Nanobody substitutions against a Mycobacteriaceae cyclase/dehydrase

Target cyclase/dehydrase: MAVFSRARTIPAGTERIWELLGDVGALSSWARLVDHSCVLTTGPHGDLIGTTRRVQIGRTTLVERITEFDPPRALSYQICGLPPQLGNVVNRWVLSPTAGGTVVTLTTTVESGPGVLRRAAAALAARMPARRSAVLLDDLADRITEECHV

Starting nanobody, numbered sequentially along the chain: QVQLQESGGGLVQAGSSLRLACAATGSISSAYQLGWYRQAPGKQRGMVAIIFRGGSTIYADSVKGRFTISRDNAKNTVYLQMNSLKPEDTATYYCHAMIWDGSSYNRYADSYWGQGTQVTVSS

Predicted complex (target, then binder):
């Protein structure tokens, strides 16, 4: 299992950050890596757990399933459509209020299958999801900061 | 403590329109999402429409182009405009809200449901 974590302090309350993050179908409105995003399916409950979204990054189509939706504090989703040697990939966002804003932590977890070669390949391949996570966090912070200056 | 009350249901002929309203006893301006769900007898409850705080909407495929969700924060009300109604739209319609009351740093948004309003569409 590989775990990568990044955090930034954003000068906004959790509710304003959640307006972007919790609108799960509108990821492409702030994430510059994402060419298109939309909600595919939703569950019968209002908590969005089990909801799936399509995320298009260049030629790559990802389907992400919401596994945690606790506004305004936490969002988790499983990422499908990645190479199978990556195994199970999960992103978790946590918003922690502070006196001057919000600490936003994005954690990427990659669970590899058994075997030394599979674990080694997954560790190398996990660098791409981790880099994408850092870009997503920077894009979120930049979008909030741009709104403050306008 | 938010209470939601639906209104506007009834019996109509296929092809007719109805407008559902959901009145809240508390402010909905801080709601992260407001939505309509429906349940027909013998079926699981399903999403019909959701409106997010920022104004984005999503719809079930079966209602796209016919139904429109909207919100009026000043009246603390969410609406569902239902056009071109079909017999398969027959269900109890439930209003839903996820609202953070803003009074506590570490609290989750709470989920609130209305009691439901019946919509029956005859052929």
């Amino acid at each position: 299992m590989a775990v990568f974590s990044r955090a930034r302090t954003i000068p906004a309350g959790t509710e304003r950050i959640w307006e972007l993050l919790g609108d799960v179908g509108a990821l492409s409105s702030w994430a510059r890596l994402v060419d298109h995003s939309c909600v595919l399916t939703t569950g019968p409950h209002g908590d969005l757990i089990g909801t799936t979204r399509r995320v298009q990054i260049g030629r790559t189509t990802l389907v992400e399933r919401i596994t945690e939706f606790d506004p305004p504090r936490a969002l988790s989703y499983q990422i499908c459509g990645l190479p199978p040697q990556l195994g199970n990939v999960v992103n978790r966002w946590v918003l922690s209020p502070t006196a001057g804003g919000t600490v936003v932590t994005l954690t990427t977890t990659v669970e590899s299958g058994p075997g030394v070669l599979r674990r080694a390949a997954a560790a190398l391949a996990a660098r791409m999801p981790a880099r994408r996570s850092a870009v997503l966090l920077d894009d979120l912070a930049d979008r909030i900061t741009e709104e403050c200056h306008v | 403590q938010v209470q939601l009350q639906e209104s506007g249901g009834g019996l109509v002929q296929a092809g007719s329109s109805l407008r559902l309203a959901c009145a809240a006893t508390g402010s909905i301006s801080s709601a992260y999402q407001l939505g309509w769900y429906r349940q027909a007898p013998g079926k699981q409850r399903g999403m019909v429409a959701i409106i997010f705080r920022g104004g984005s909407t999503i719809y079930a495929d079966s209602v796209k182009g016919r139904f429109t969700i909207s919100r009026d924060n000043a009246k603390n009300t969410v609406y569902l405009q239902m056009n071109s109604l079909k017999p398969e739209d027959t269900a109890t319609y439930y209003c839903h809200a996820m609202i953070w009351d803003g009074s506590s740093y570490n609290r989750y948004a709470d989920s609130y449901w209305g009691q439901g309003t019946q919509v029956t569409v005859s052929s």

All structures and binding effects described here are computed predictions, not experimental measurements.

1. Changing tyrosine 32 to lysine in CDR1 and histidine 96 to asparagine in CDR3 is expected to reduce affinity. The binder's Tyr32 lies against target Glu15, Trp18, Pro71 and Pro72, whereas Lys32 hydrogen-bonds to the backbone of target Ser28 in a different pose. Asn96 loses the histidine's contact with target Gly46. Lysine may be a poor substitute for a ring on the tryptophan and proline patch.

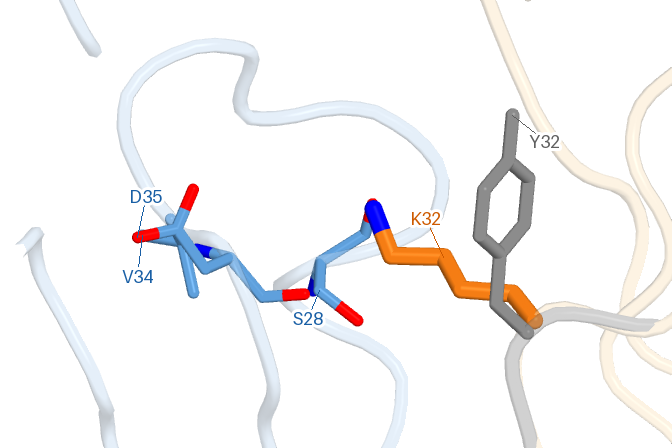
Tyrosine 32 to lysine near target Ser28, Val34 and Asp35, with the old binder overlaid on the new pose (old side chain gray, new orange, target blue). These views use one predicted model apiece and draw its polar contacts as dashes; the text goes by what most predictions agree on, which may be fewer bonds.

2. Arginine 53 to glutamate and isoleucine 58 to leucine in CDR2, with alanine 109 to glutamate in CDR3, are expected to reduce affinity sharply. No reliable pose emerges. In the incumbent, still the starting design, Arg53 forms a salt bridge with target Glu19, Ile58 touches target Val39, and Ala109 makes a backbone hydrogen bond with target Pro71. Placing an acid opposite Glu19 is a plausible cause.

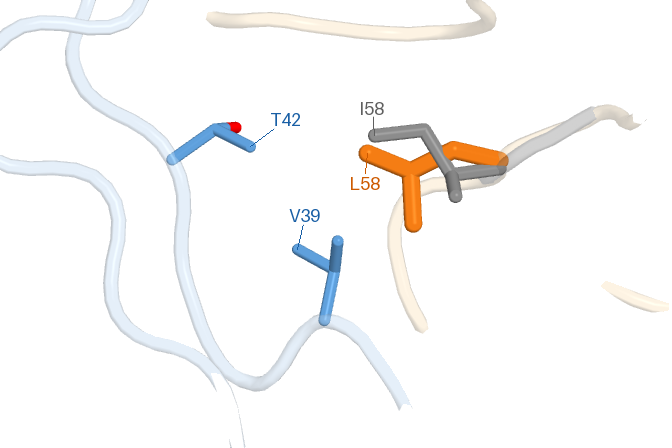
Isoleucine 58 to leucine by target Val39 and Thr42, with the variant overlaid on the earlier pose.

3. A large drop in affinity is expected from asparagine 106 to glutamate with arginine 107 to tryptophan. The original CDR3 residues only graze the target around Pro72 and Arg73, yet the variant cannot be placed with confidence. Such light contacts do not explain the loss.

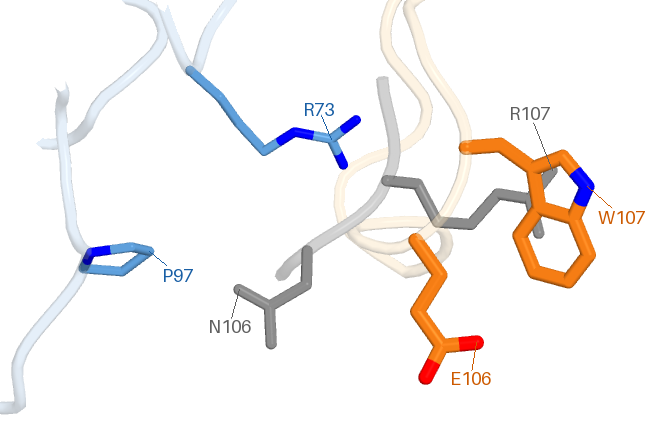
Arginine 107 to tryptophan and asparagine 106 to glutamate near target Arg73 and Pro97.

4. Tryptophan 100 to serine, in CDR3, is expected to enhance affinity, and this variant becomes the incumbent. The binder's Trp100 rests against target Glu15, while Ser100 makes no lasting contact, and binder Tyr108 also loses its packing with target Asp70. The contacts do not account for the gain, though a bulky ring that meets only a glutamate may contribute little.

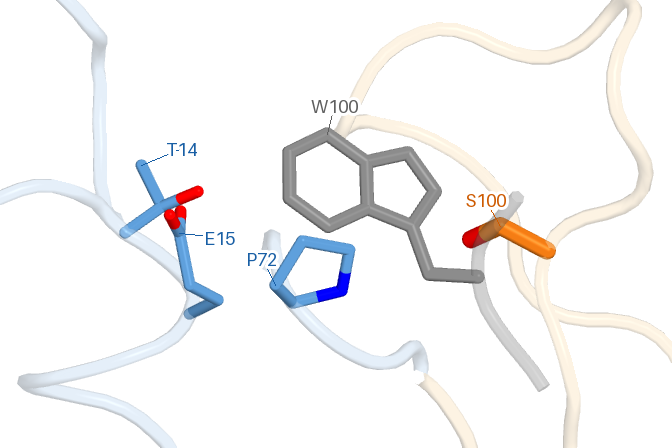
Tryptophan 100 to serine near target Thr14, Glu15 and Pro72.

5. Together, tyrosine 32 to phenylalanine and tyrosine 108 to arginine are expected to enhance affinity, and both are carried forward. The binder's Phe32 covers the same patch as the tyrosine. Its Arg108 lies against target Arg73 despite their like charges, and neighboring Arg107 gains a salt bridge with target Glu15. That bridge may help, but neither substitution can be credited alone.

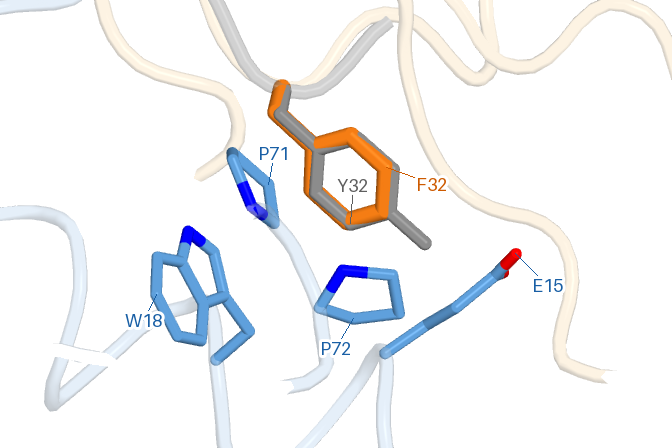
Tyrosine 32 to phenylalanine against target Glu15, Trp18, Pro71 and Pro72.

6. Arginine 53 to lysine is expected to leave affinity about the same, so the incumbent stays. The binder's Arg53 here pairs with both Glu15 and Glu19 on a target helix, while lysine pairs only with Glu19. The additional reach to Glu15 appears dispensable.

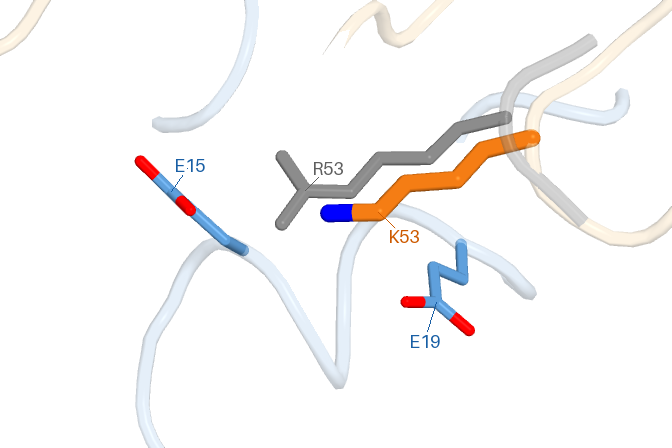
Arginine 53 to lysine opposite target Glu15 and Glu19.

7. With phenylalanine 52 to tryptophan and serine 56 to phenylalanine in CDR2, affinity is expected to fall steeply. The variant has no dependable pose. The incumbent's Phe52 sits against target Asp23 and Leu48, and its Ser56 hydrogen-bonds to Asp23. The substitutions remove that hydroxyl and add bulk at both positions, which may crowd the site.

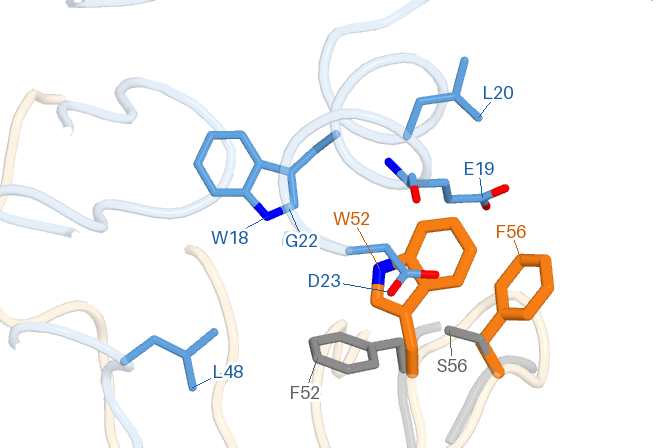
Phenylalanine 52 to tryptophan and serine 56 to phenylalanine near target Glu19, Asp23 and Leu48, with the variant overlaid on the earlier pose.

8. Little change in affinity is expected from arginine 107 to lysine, which is not retained. The lysine gives up the salt bridge with target Glu15 and only brushes target Pro72, while binder Tyr105 gains contact with target Pro97. Either the new contact compensates or the bridge is worth little.

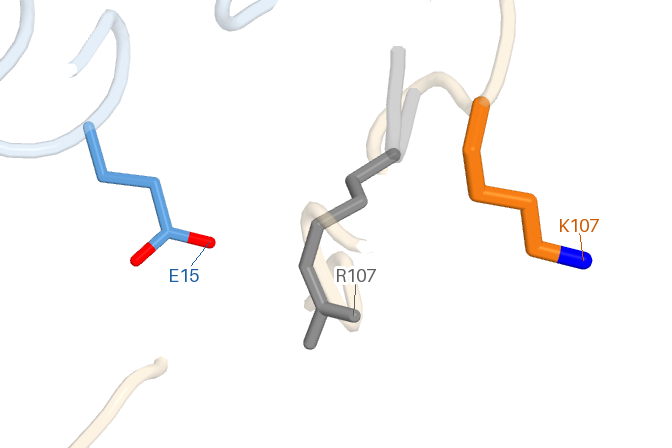
Arginine 107 to lysine near target Glu15.

9. Combining phenylalanine 32 to tyrosine, arginine 53 to lysine and arginine 107 to lysine is expected to leave affinity essentially unchanged, and the incumbent stands. The binder's Tyr32 keeps the ring contacts, and Lys53 still touches target Glu19, but neither lysine forms a salt bridge. This suggests that either ring serves at position 32, and that nearby positive charge may suffice without close pairing.

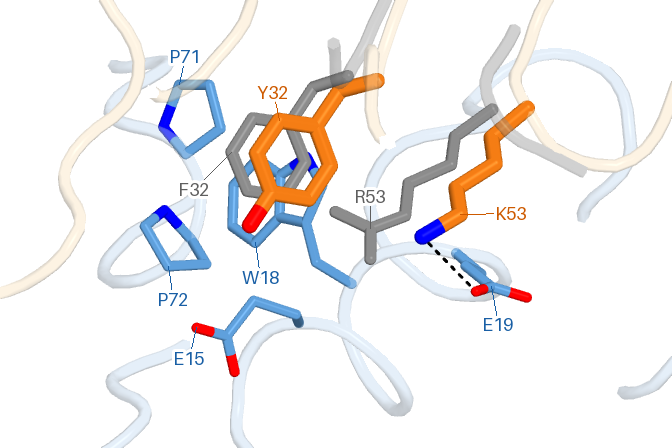
Phenylalanine 32 to tyrosine and arginine 53 to lysine beside target Glu15, Trp18, Glu19, Pro71 and Pro72.

10. Asparagine 106 to glutamine plus alanine 109 to glutamate is expected to reduce affinity. Neither new residue holds a target contact, so the alanine's packing and backbone hydrogen bond with target Pro71 disappear. Binder Arg107 loses its bridge to target Glu15, although binder Ser104 gains a backbone hydrogen bond to target Arg73. A longer, charged side chain at 109 may push CDR3 away from the proline.

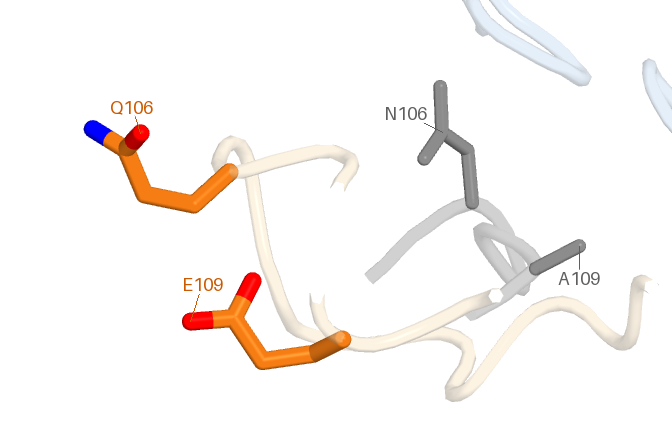
Alanine 109 to glutamate and asparagine 106 to glutamine, with the old binder overlaid on the new pose and no target residue close enough to draw.

11. Arginine 53 to glutamine, asparagine 106 to leucine and arginine 108 to tryptophan are together expected to reduce affinity greatly. No trustworthy pose results. The variant removes the positive charge facing target Glu15 and Glu19 and puts hydrophobic side chains at binder positions near target Arg73. Either could be responsible.

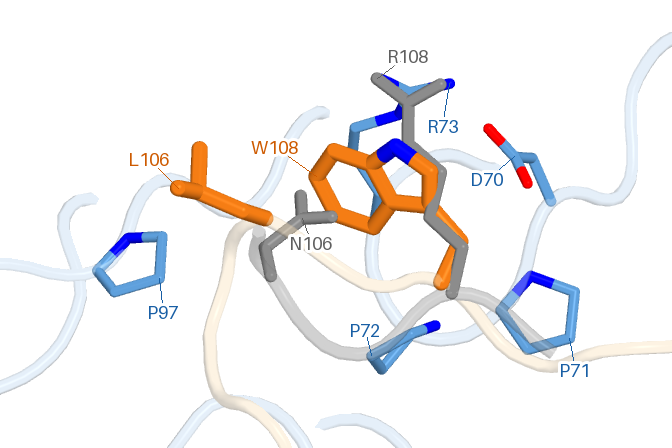
Arginine 108 to tryptophan and asparagine 106 to leucine near target Asp70 through Arg73 and Pro97.

12. For phenylalanine 32 to isoleucine, phenylalanine 52 to leucine and serine 56 to phenylalanine, the expectation is much lower affinity. The pose is again uncertain. The binder loses the rings that meet target Trp18 and Leu48, along with the hydroxyl that bonds to target Asp23. Aliphatic side chains may cover these surfaces less well, though Phe56 is also shared with variant 7.

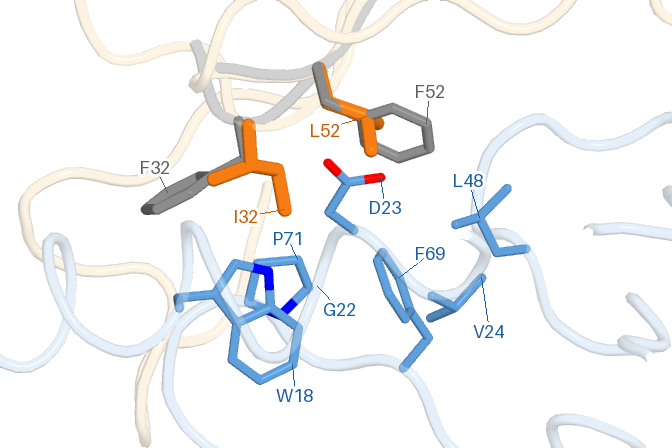
Phenylalanine 32 to isoleucine and phenylalanine 52 to leucine near target Trp18, Asp23, Leu48 and Pro71, with the variant overlaid on the earlier pose.

13. Arginine 53 to lysine, serine 100 to tryptophan and aspartate 101 to serine are expected to enhance affinity, giving a new incumbent. Unlike the starting tryptophan, this Trp100 spreads over target Glu15, Trp18, Pro71 and Pro72 and hydrogen-bonds to Glu19, while binder Phe32 withdraws from Glu15 and Pro72. Binder Lys53 bridges to Glu19, and Tyr105 reaches target Thr98 and Ala99. Position 101 makes no steady contact before or after, but removing an acid may suit this acidic surface. The better-seated ring could explain the contrast with variant 4, although its effect is not isolated.

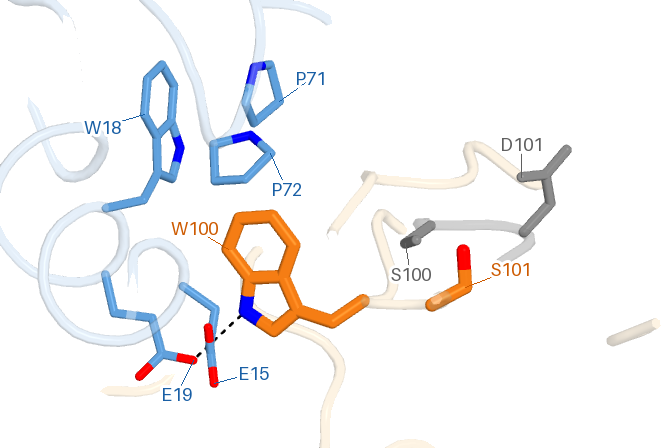
Serine 100 to tryptophan and aspartate 101 to serine by target Glu15, Trp18, Glu19, Pro71 and Pro72.

14. Phenylalanine 52 to glutamine with lysine 53 to serine is expected to cause a large reduction in affinity. The binder's Gln52 hydrogen-bonds to the backbone of target Gly22 but leaves Leu48. Ser53 cannot form the salt bridge with target Glu19, and binder Trp100 loses its hydrogen bond to that residue. New contacts with target His45, Phe69 and Pro71 apparently do not compensate.

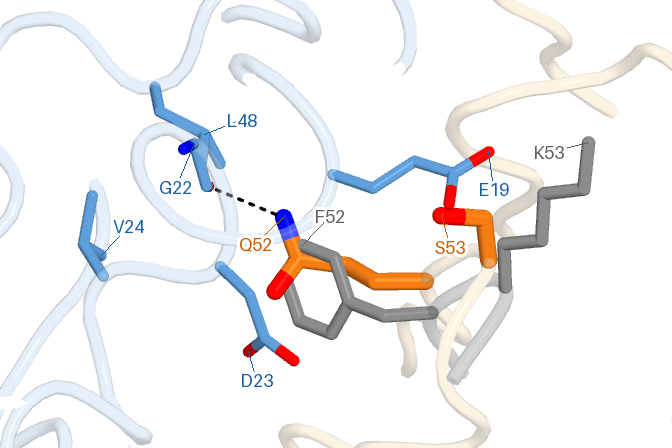
Phenylalanine 52 to glutamine and lysine 53 to serine near target Glu19, Gly22, Asp23 and Leu48.

15. Changing phenylalanine 32 to tryptophan, serine 56 to alanine and arginine 107 to serine is expected to reduce affinity severely. The complex cannot be modelled with confidence. Alanine lacks the hydroxyl for target Asp23, serine lacks the charge for target Glu15, and a larger ring at binder position 32 may compete for space with Trp100. These effects cannot be separated.

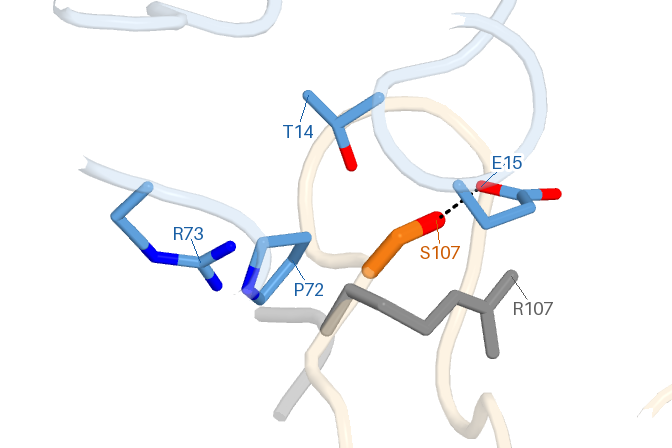
Arginine 107 to serine near target Thr14, Glu15, Pro72 and Arg73.

16. Histidine 96 to valine, tryptophan 100 to histidine and arginine 107 to tryptophan are expected to reduce affinity substantially. The binder's Val96 loses target Gly46, and the smaller His100 no longer meets target Pro71 or Glu19. Trp107 hydrogen-bonds to target Glu15 in place of a salt bridge. Binder Gln33 and Tyr37 also lose their hold on the target loop from Pro44 to Leu48, suggesting a broadly loosened interface.

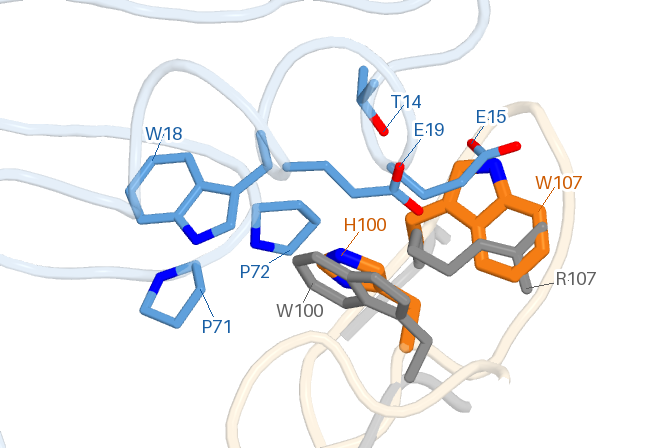
Tryptophan 100 to histidine and arginine 107 to tryptophan near target Glu15, Trp18, Glu19, Pro71 and Pro72.

The best design is variant 13, which is expected to have far higher affinity than the start and has a confidently predicted interface. It differs from the start at Phe32, Lys53, Ser101 and Arg108.

Final nanobody: QVQLQESGGGLVQAGSSLRLACAATGSISSAFQLGWYRQAPGKQRGMVAIIFKGGSTIYADSVKGRFTISRDNAKNTVYLQMNSLKPEDTATYYCHAMIWSGSSYNRRADSYWGQGTQVTVSS

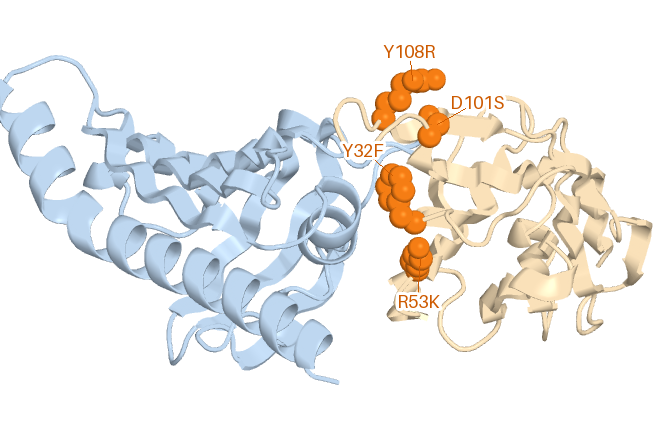
The whole final complex, with the target pale blue, the binder pale orange and side chains that differ from the start as orange spheres.

The predictions favor aromatic cover for target Trp18, Pro71 and Pro72, supplied by phenylalanine or tyrosine at binder position 32 and by tryptophan at 100 when it can reach that patch. They favor arginine or lysine at binder positions 53 and 107, facing target Glu19 and Glu15. Around target Asp23 and Leu48, the preferred binder residues are Phe52 and the small hydrogen-bonding Ser56. The binder's Gln33, Tyr37, His96 and Trp113 hold the target loop around Pro44 and Gly46, and its small Ala109 fits against target Pro71.

The predictions disfavor losing the positive charge at binder position 53 or 107, losing the ring at 32 or 52, replacing Ser56 or His96, and placing glutamate at 109. Each of these comes from variants with several substitutions, so the individual contributions remain inferences.